User: The target is a TfoX N-terminal domain-containing protein from the Terrabacteria group.

Target sequence: MISASEAFEDLAAAYGEEPGVARRRMFGRDGLSRDGRFFAFLDKRGLVLKLPPATRTALVDAGDATTAEAVSPSMRKTWAIVPYADDPQRWRALTAEAFEHARP

Starting minibinder sequence: EEEEEEEAERAYFLRVLEEGLQPYEVKDPREERLRRRAIRIFRREIPGFTEKQREALRAAVNDEDLREMIAEDLIKMAEEEENQ

All structures and binding outcomes here are predictions from modeled complexes, not measurements.

The first mutant changes the binder's D to H at position 65 and E to N at position 68. D65, in a loop, hydrogen-bonds to target T78 and the S74 backbone and packs against M75 and W79. E68 touches target S74. How does it compare with the start, our reference?

Reply: It is a much poorer predicted binder, with no reliable placement on the target. Histidine may fit badly where the small aspartate makes its hydrogen bonds, though either change could be responsible.

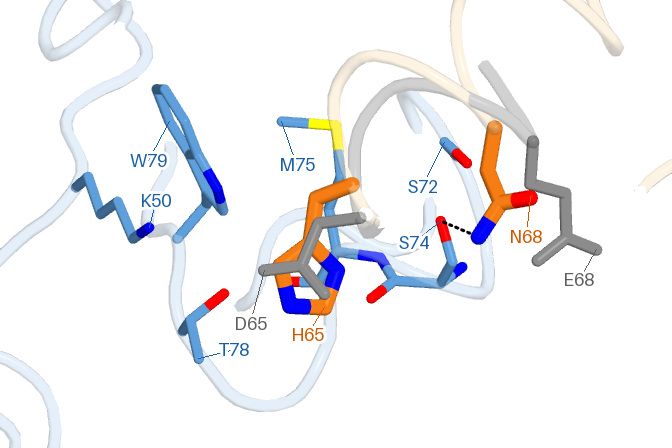
D to H at position 65 and E to N at position 68 near target S74, T78 and W79, with old side chains gray, new ones orange and target residues blue. Throughout, dashed lines are the polar contacts of just the one model drawn; the discussion ignores those that don't recur across predictions.

User: What about E to D at position 55, which forms a salt bridge with target R24, plus D to Y at position 65?

Reply: This too is a far poorer predicted binder, and its position is uncertain. The shorter acid may struggle to reach target R24, and tyrosine may crowd the loop's site.

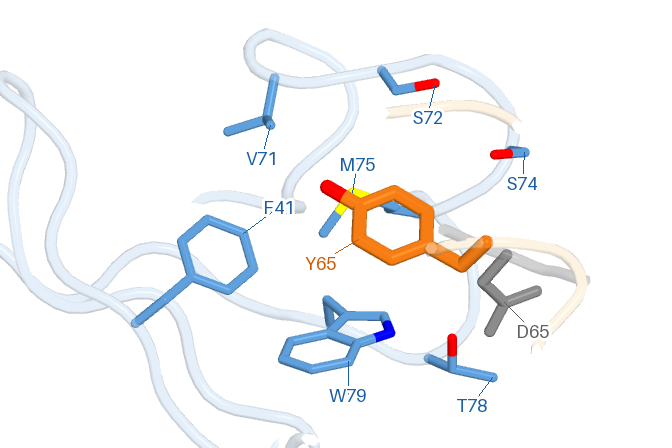
D to Y at position 65, laid onto the reference pose near target S74, M75 and W79.

User: Next are D to E at position 63, which pairs with target K50, and D to N at position 65.

Reply: The mutant is a much poorer predicted binder. No dependable complex emerges, so contacts cannot explain it. Lengthening one acid while neutralizing its neighbor might unsettle the loop.

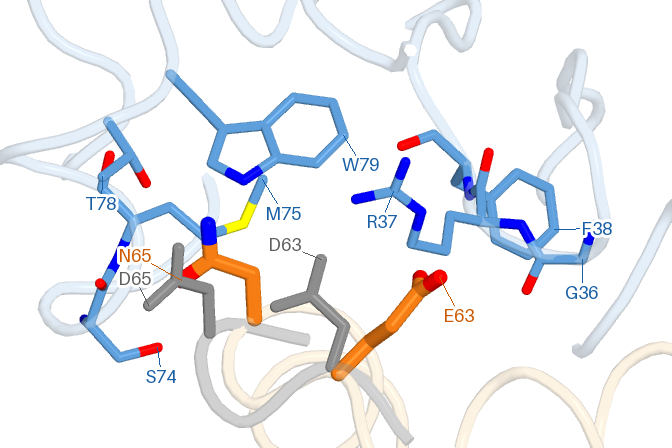
D to N at position 65 and D to E at position 63, laid onto the reference pose near target F38, S74 and W79.

User: And A to M at position 60 with E to P at position 68? A60, in helix 3, touches target M26 and F38, while E68 touches S74.

Reply: That gives a far better predicted binder, which becomes the reference. M60 lies against target R29 and F38, and P68 still touches S74. Binder F49, Q53 and A56 gain contact with target M26, while binder I70 loses it and M69 leaves target F41. Methionine plausibly fills space that alanine leaves empty, and proline may stiffen the first turn of helix 4. Their shares cannot be separated.

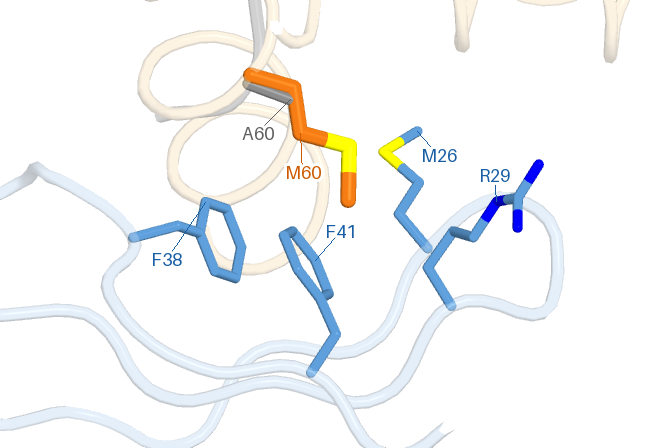
A to M at position 60 among target M26, R29, F38 and F41.

User: Now take R to V at position 10, P to E at position 68 and E to Y at position 72. R10 has no lasting target contact, P68 touches target S74, and E72 hydrogen-bonds to target S72.

Reply: A much poorer predicted binder results, without a trustworthy pose. Losing the proline's rigidity or the glutamate's hydrogen bond could each contribute.

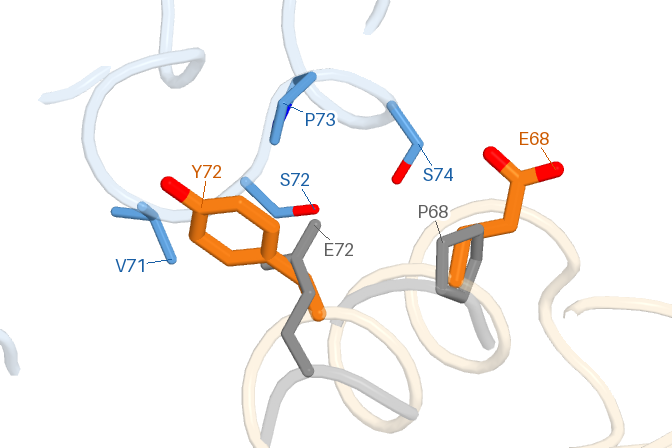
E to Y at position 72 and P to E at position 68 near target S72, P73 and S74.

User: How about L to I at position 34, away from the interface, and Q to E at position 53, which rests on target M26?

Reply: It is a poorer predicted binder. E53 still touches target M26 and I34 stays off the target, so contacts say little. A charge beside the nonpolar methionine may be unfavorable, or branched isoleucine may suit helix 2 less.

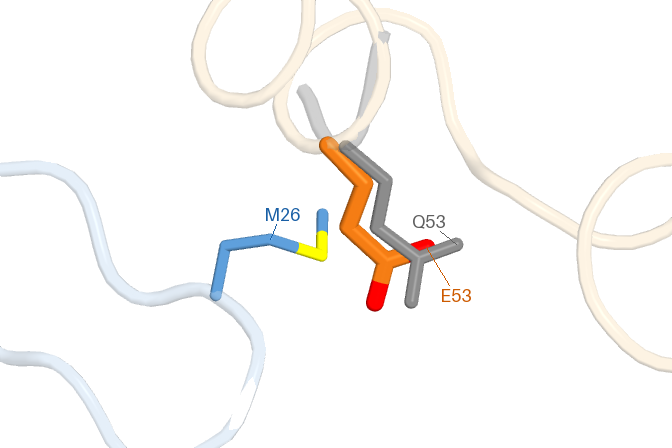
Q to E at position 53 beside target M26.

User: Another mutant has A to R at position 59 and K to R at position 76. A59 packs against target F38, and K76 makes no regular contact.

Reply: This is a poorer predicted binder. R59 touches target G36 instead of F38, and R76 approaches the like charges of target R29 and R45. Despite some new packing on target F27 and F41, binder E55 loses its salt bridge to R24. Arginine may be too large for position 59, displacing helix 3.

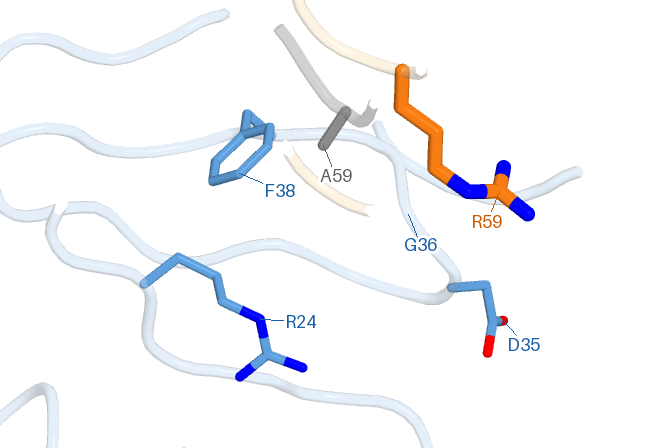
A to R at position 59 near target R24, G36 and F38.

User: What follows from E to S at position 31, off the interface, and D to E at position 65? In this reference, D65 adds a salt bridge to target K50 and a hydrogen bond to W79.

Reply: The result is a poorer predicted binder. E65 keeps those polar links but packs against target T78 rather than M75 and W79, and binder I70 leaves target F27. S31 remains out of contact. The longer acid may shift the loop, suggesting that size matters even when charge is kept.

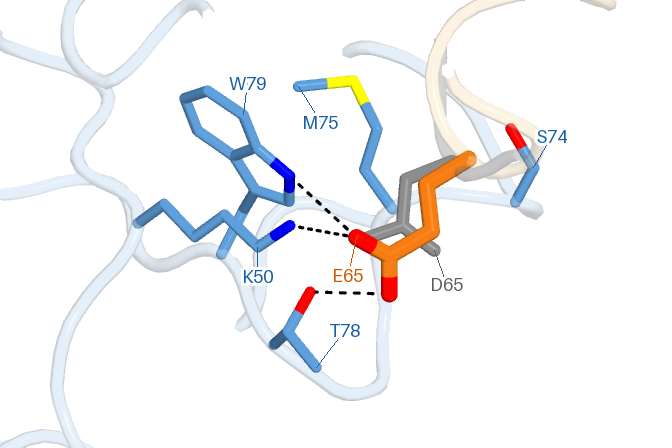
D to E at position 65 near target K50, M75, T78 and W79.

User: Consider M to P at position 60 and E to Q at position 64. M60 lies against target R29 and F38, while E64 only grazes S74.

Reply: That makes a far poorer predicted binder, with no settled docking. Proline is the likelier cause, since it removes the long side chain and a backbone hydrogen-bond donor in helix 3.

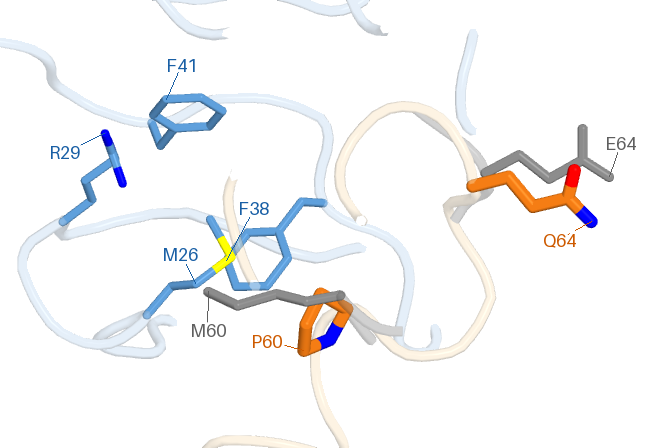
M to P at position 60 and E to Q at position 64, with target M26, R29, F38 and F41.

User: And E to Y at position 55 with E to D at position 72? These glutamates bond to target R24 and S72, respectively.

Reply: The pair yields a much poorer predicted binder. Y55 rests against target R24 without a salt bridge, and D72 hardly reaches S72. Losing two polar links probably explains it: tyrosine lacks the charge, and aspartate the length.

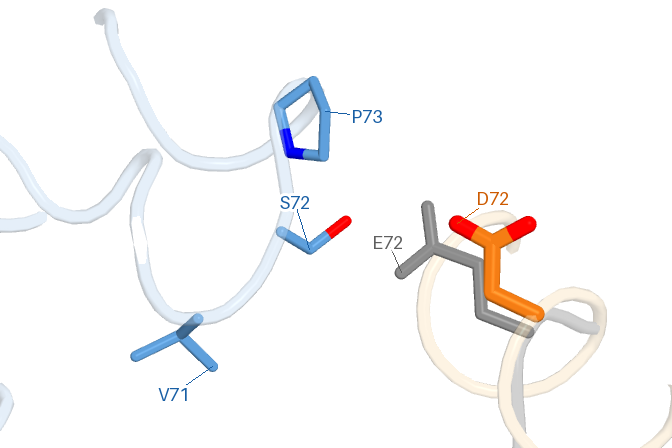
E to D at position 72 beside target V71, S72 and P73.

User: Next come E to Q at position 55, E to M at position 64 and D to G at position 65. The old residues pair with target R24, brush S74, and bond to K50, S74, T78 and W79, respectively.

Reply: It is a far poorer predicted binder, and its placement is unresolved. Three acids disappear together, including two salt-bridge partners, and glycine may also loosen the loop.

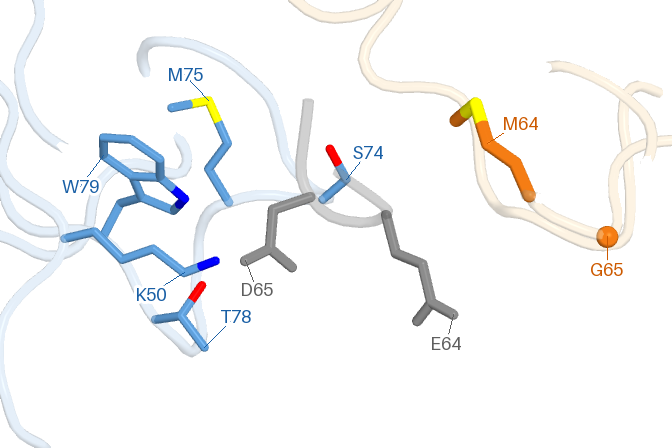
D to G at position 65 and E to M at position 64, laid onto the reference pose near target K50, S74 and W79.

User: What about F to Y at position 49, which touches target M26, with D to N at position 65, amid that same polar network?

Reply: It is about as good a predicted binder as the reference, which stays. Y49 still touches target M26. N65 keeps hydrogen bonds to target T78 and the S74 backbone but loses K50, M75 and W79. Elsewhere, packing grows at target F27, G36 and F41, while the bond to S72 goes. Aspartate's shape may matter more than its charge here. The earlier N65 mutant's loss may thus reflect its E63, or its lack of M60 and P68.

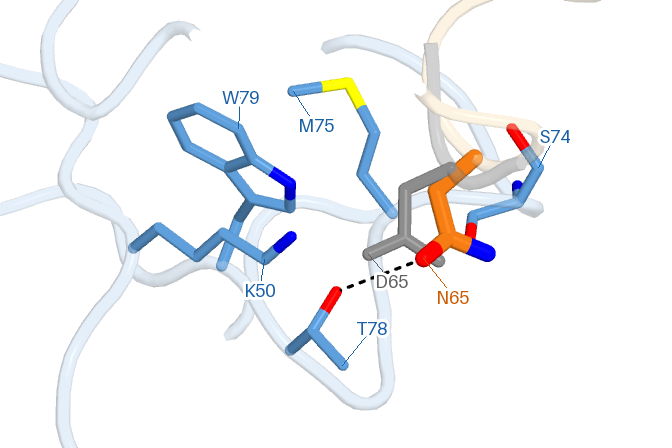
D to N at position 65 near target K50, S74, T78 and W79.

User: Now P to E at position 68 and L to V at position 74, which touch target S74 and F27, respectively?

Reply: This mutant is a poorer predicted binder. Both new residues keep those partners, but binder M69 and E72 lose target S72, and M69 gains F41. Helix 4 may sit differently without proline or with the shorter, branched valine.

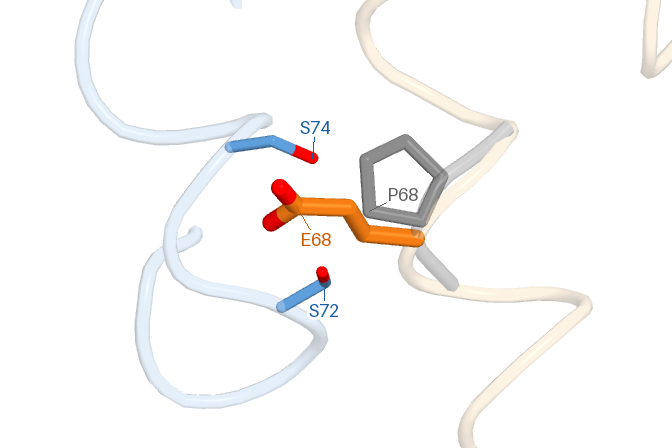
P to E at position 68 near target S72 and S74.

User: Take L to Y at position 66 and E to L at position 72. L66 nestles among target F38, F41, M75 and W79, and E72 bonds to S72.

Reply: A far poorer predicted binder comes out, with no convincing bound arrangement. Tyrosine may overfill that hydrophobic pocket, and leucine cannot replace the glutamate's hydrogen bond.

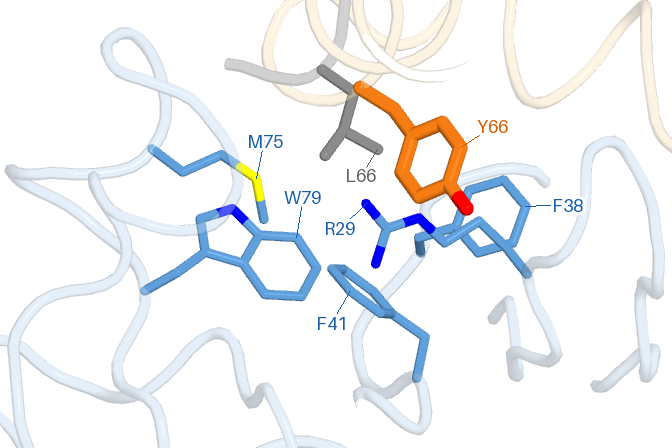
L to Y at position 66 among target F38, F41, M75 and W79.

User: How do E to Q at position 64 and L to K at position 74 fare? E64 skims target S74, and L74 packs against F27.

Reply: They make a poorer predicted binder. Q64 has no lasting contact, and K74 scarcely meets target F27. Binder N62 gains a hydrogen bond to the target's G36 backbone, but D73 loses its salt bridge to target R29. Charged lysine is probably a poor substitute for leucine against the aromatic ring.

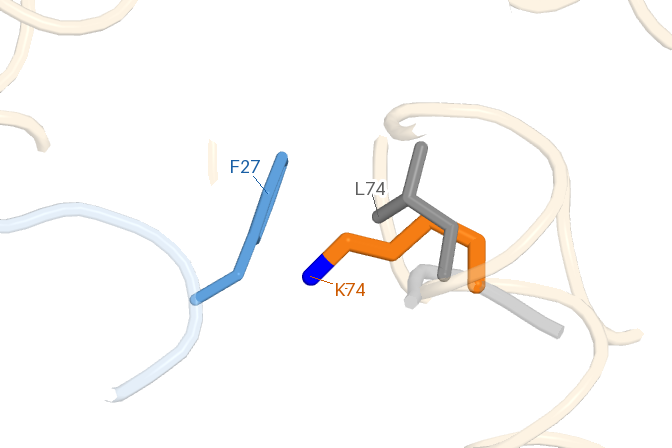
L to K at position 74 beside target F27.

User: And L to F at position 66, in the hydrophobic pocket, with M to N at position 69, which lies against target R29 and S72?

Reply: This is a much poorer predicted binder, whose pose cannot be trusted. Both aromatic replacements at 66 accompany large losses, hinting at a tight pocket, though short, polar asparagine could also sacrifice packing.

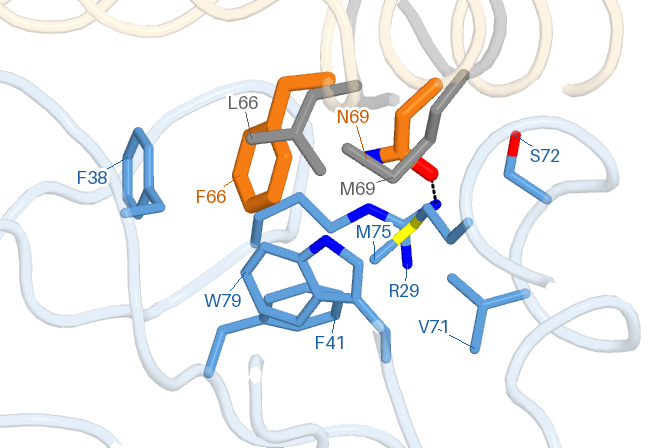
L to F at position 66 and M to N at position 69 near target R29, F41, S72 and W79.

User: Another has L to M at position 14, K to A at position 52 and K to R at position 76. None of the old residues consistently touches the target.

Reply: It is a better predicted binder and becomes the reference. A52 packs against target R24, binder M60 gains target F41, and M14 stays off the interface. Removing a lysine near target R24 may ease repulsion. R76 sits near the like-charged target R29, and it also appears in a poorer mutant, so it cannot be assumed to help.

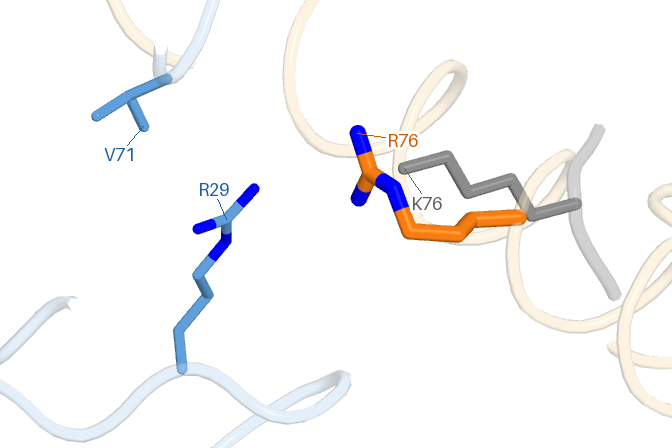
K to R at position 76 near target R29 and V71.

User: What about E to M at position 1, which has no target contact, and I to V at position 70, which packs against target F27?

Reply: Again the mutant is a better predicted binder, and both changes carry forward. V70 keeps target F27, and M1 makes no contact. Binder A52, L57 and M60 lose contacts with target R24, F27 and F41, respectively, so the contacts do not explain the gain.

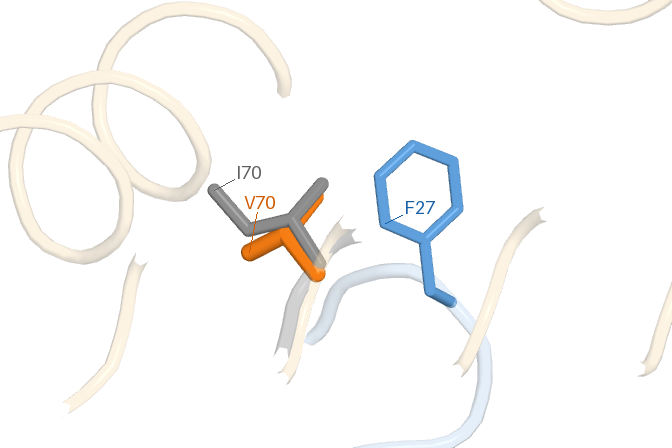
I to V at position 70 beside target F27.

User: Now combine A to R at position 59, P to E at position 68 and L to V at position 74. The old residues touch target F38, S74 and F27, respectively.

Reply: The combination is a far poorer predicted binder. R59 turns to target G36, E68 hydrogen-bonds to the S74 backbone, and V74 keeps F27. Binder E55 and D63 lose their salt bridges to target R24 and K50. The R24 link breaks in both R59 mutants, supporting the idea that arginine displaces helix 3.

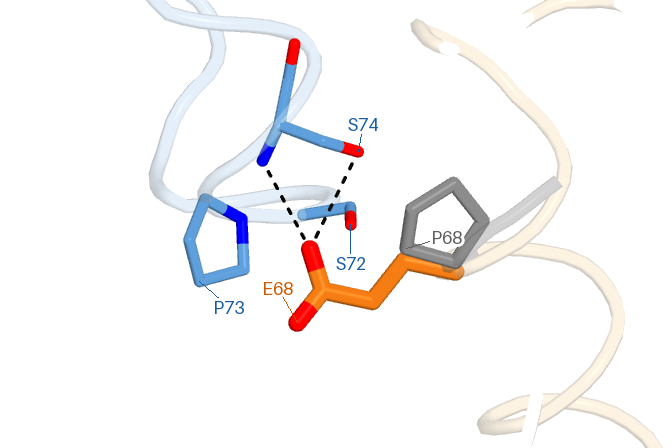
P to E at position 68 near target S72, P73 and S74.

User: Which design is best overall?

Reply: The current reference, a far better predicted binder than the start, with a confidently modeled interface. It carries M1, M14, A52, M60, P68, V70 and R76.

Final sequence: MEEEEEEAERAYFMRVLEEGLQPYEVKDPREERLRRRAIRIFRREIPGFTEAQREALRAMVNDEDLRPMVAEDLIRMAEEEENQ

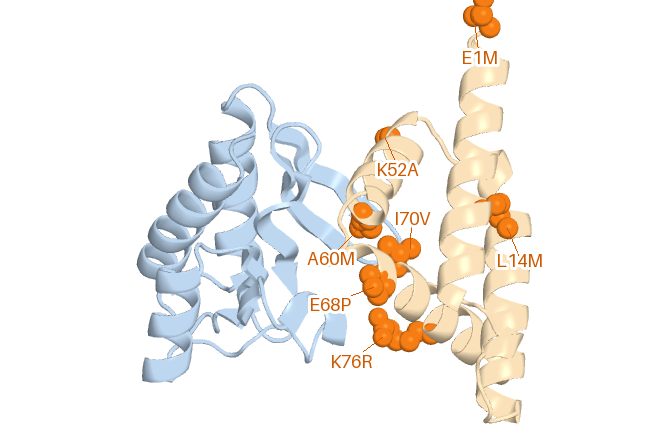
The final complex, with the target pale blue, the binder pale orange and side chains that differ from the start as orange spheres.

User: What does this target want from a binder?

Reply: The predictions favor closely fitted nonpolar side chains bordered by acids, although every mutant combines changes, so individual preferences are inferred. Binder L66 fills the pocket of target F38, F41, M75 and W79. M60 reaches target M26, R29 and F38, with a small A59 beside it, and M69 lies against target R29 and S72. Binder F42, F49, V70, L74 and M77 surround target F27.

Around that core, binder E55 pairs with target R24, D63 with K50 and D73 with R29, while E72 has the length to bond to target S72. Position 65 suits a compact polar residue, aspartate or possibly asparagine, for target S74 and T78. Proline is favored at 68, early in helix 4, and alanine at 52 may suit the neighborhood of target R24.

The predictions argue against aromatic residues at 66, longer or bulkier ones at 59 and 65, proline at 60, added charge beside target M26 or F27, and shortening or neutralizing the glutamates at 55 and 72.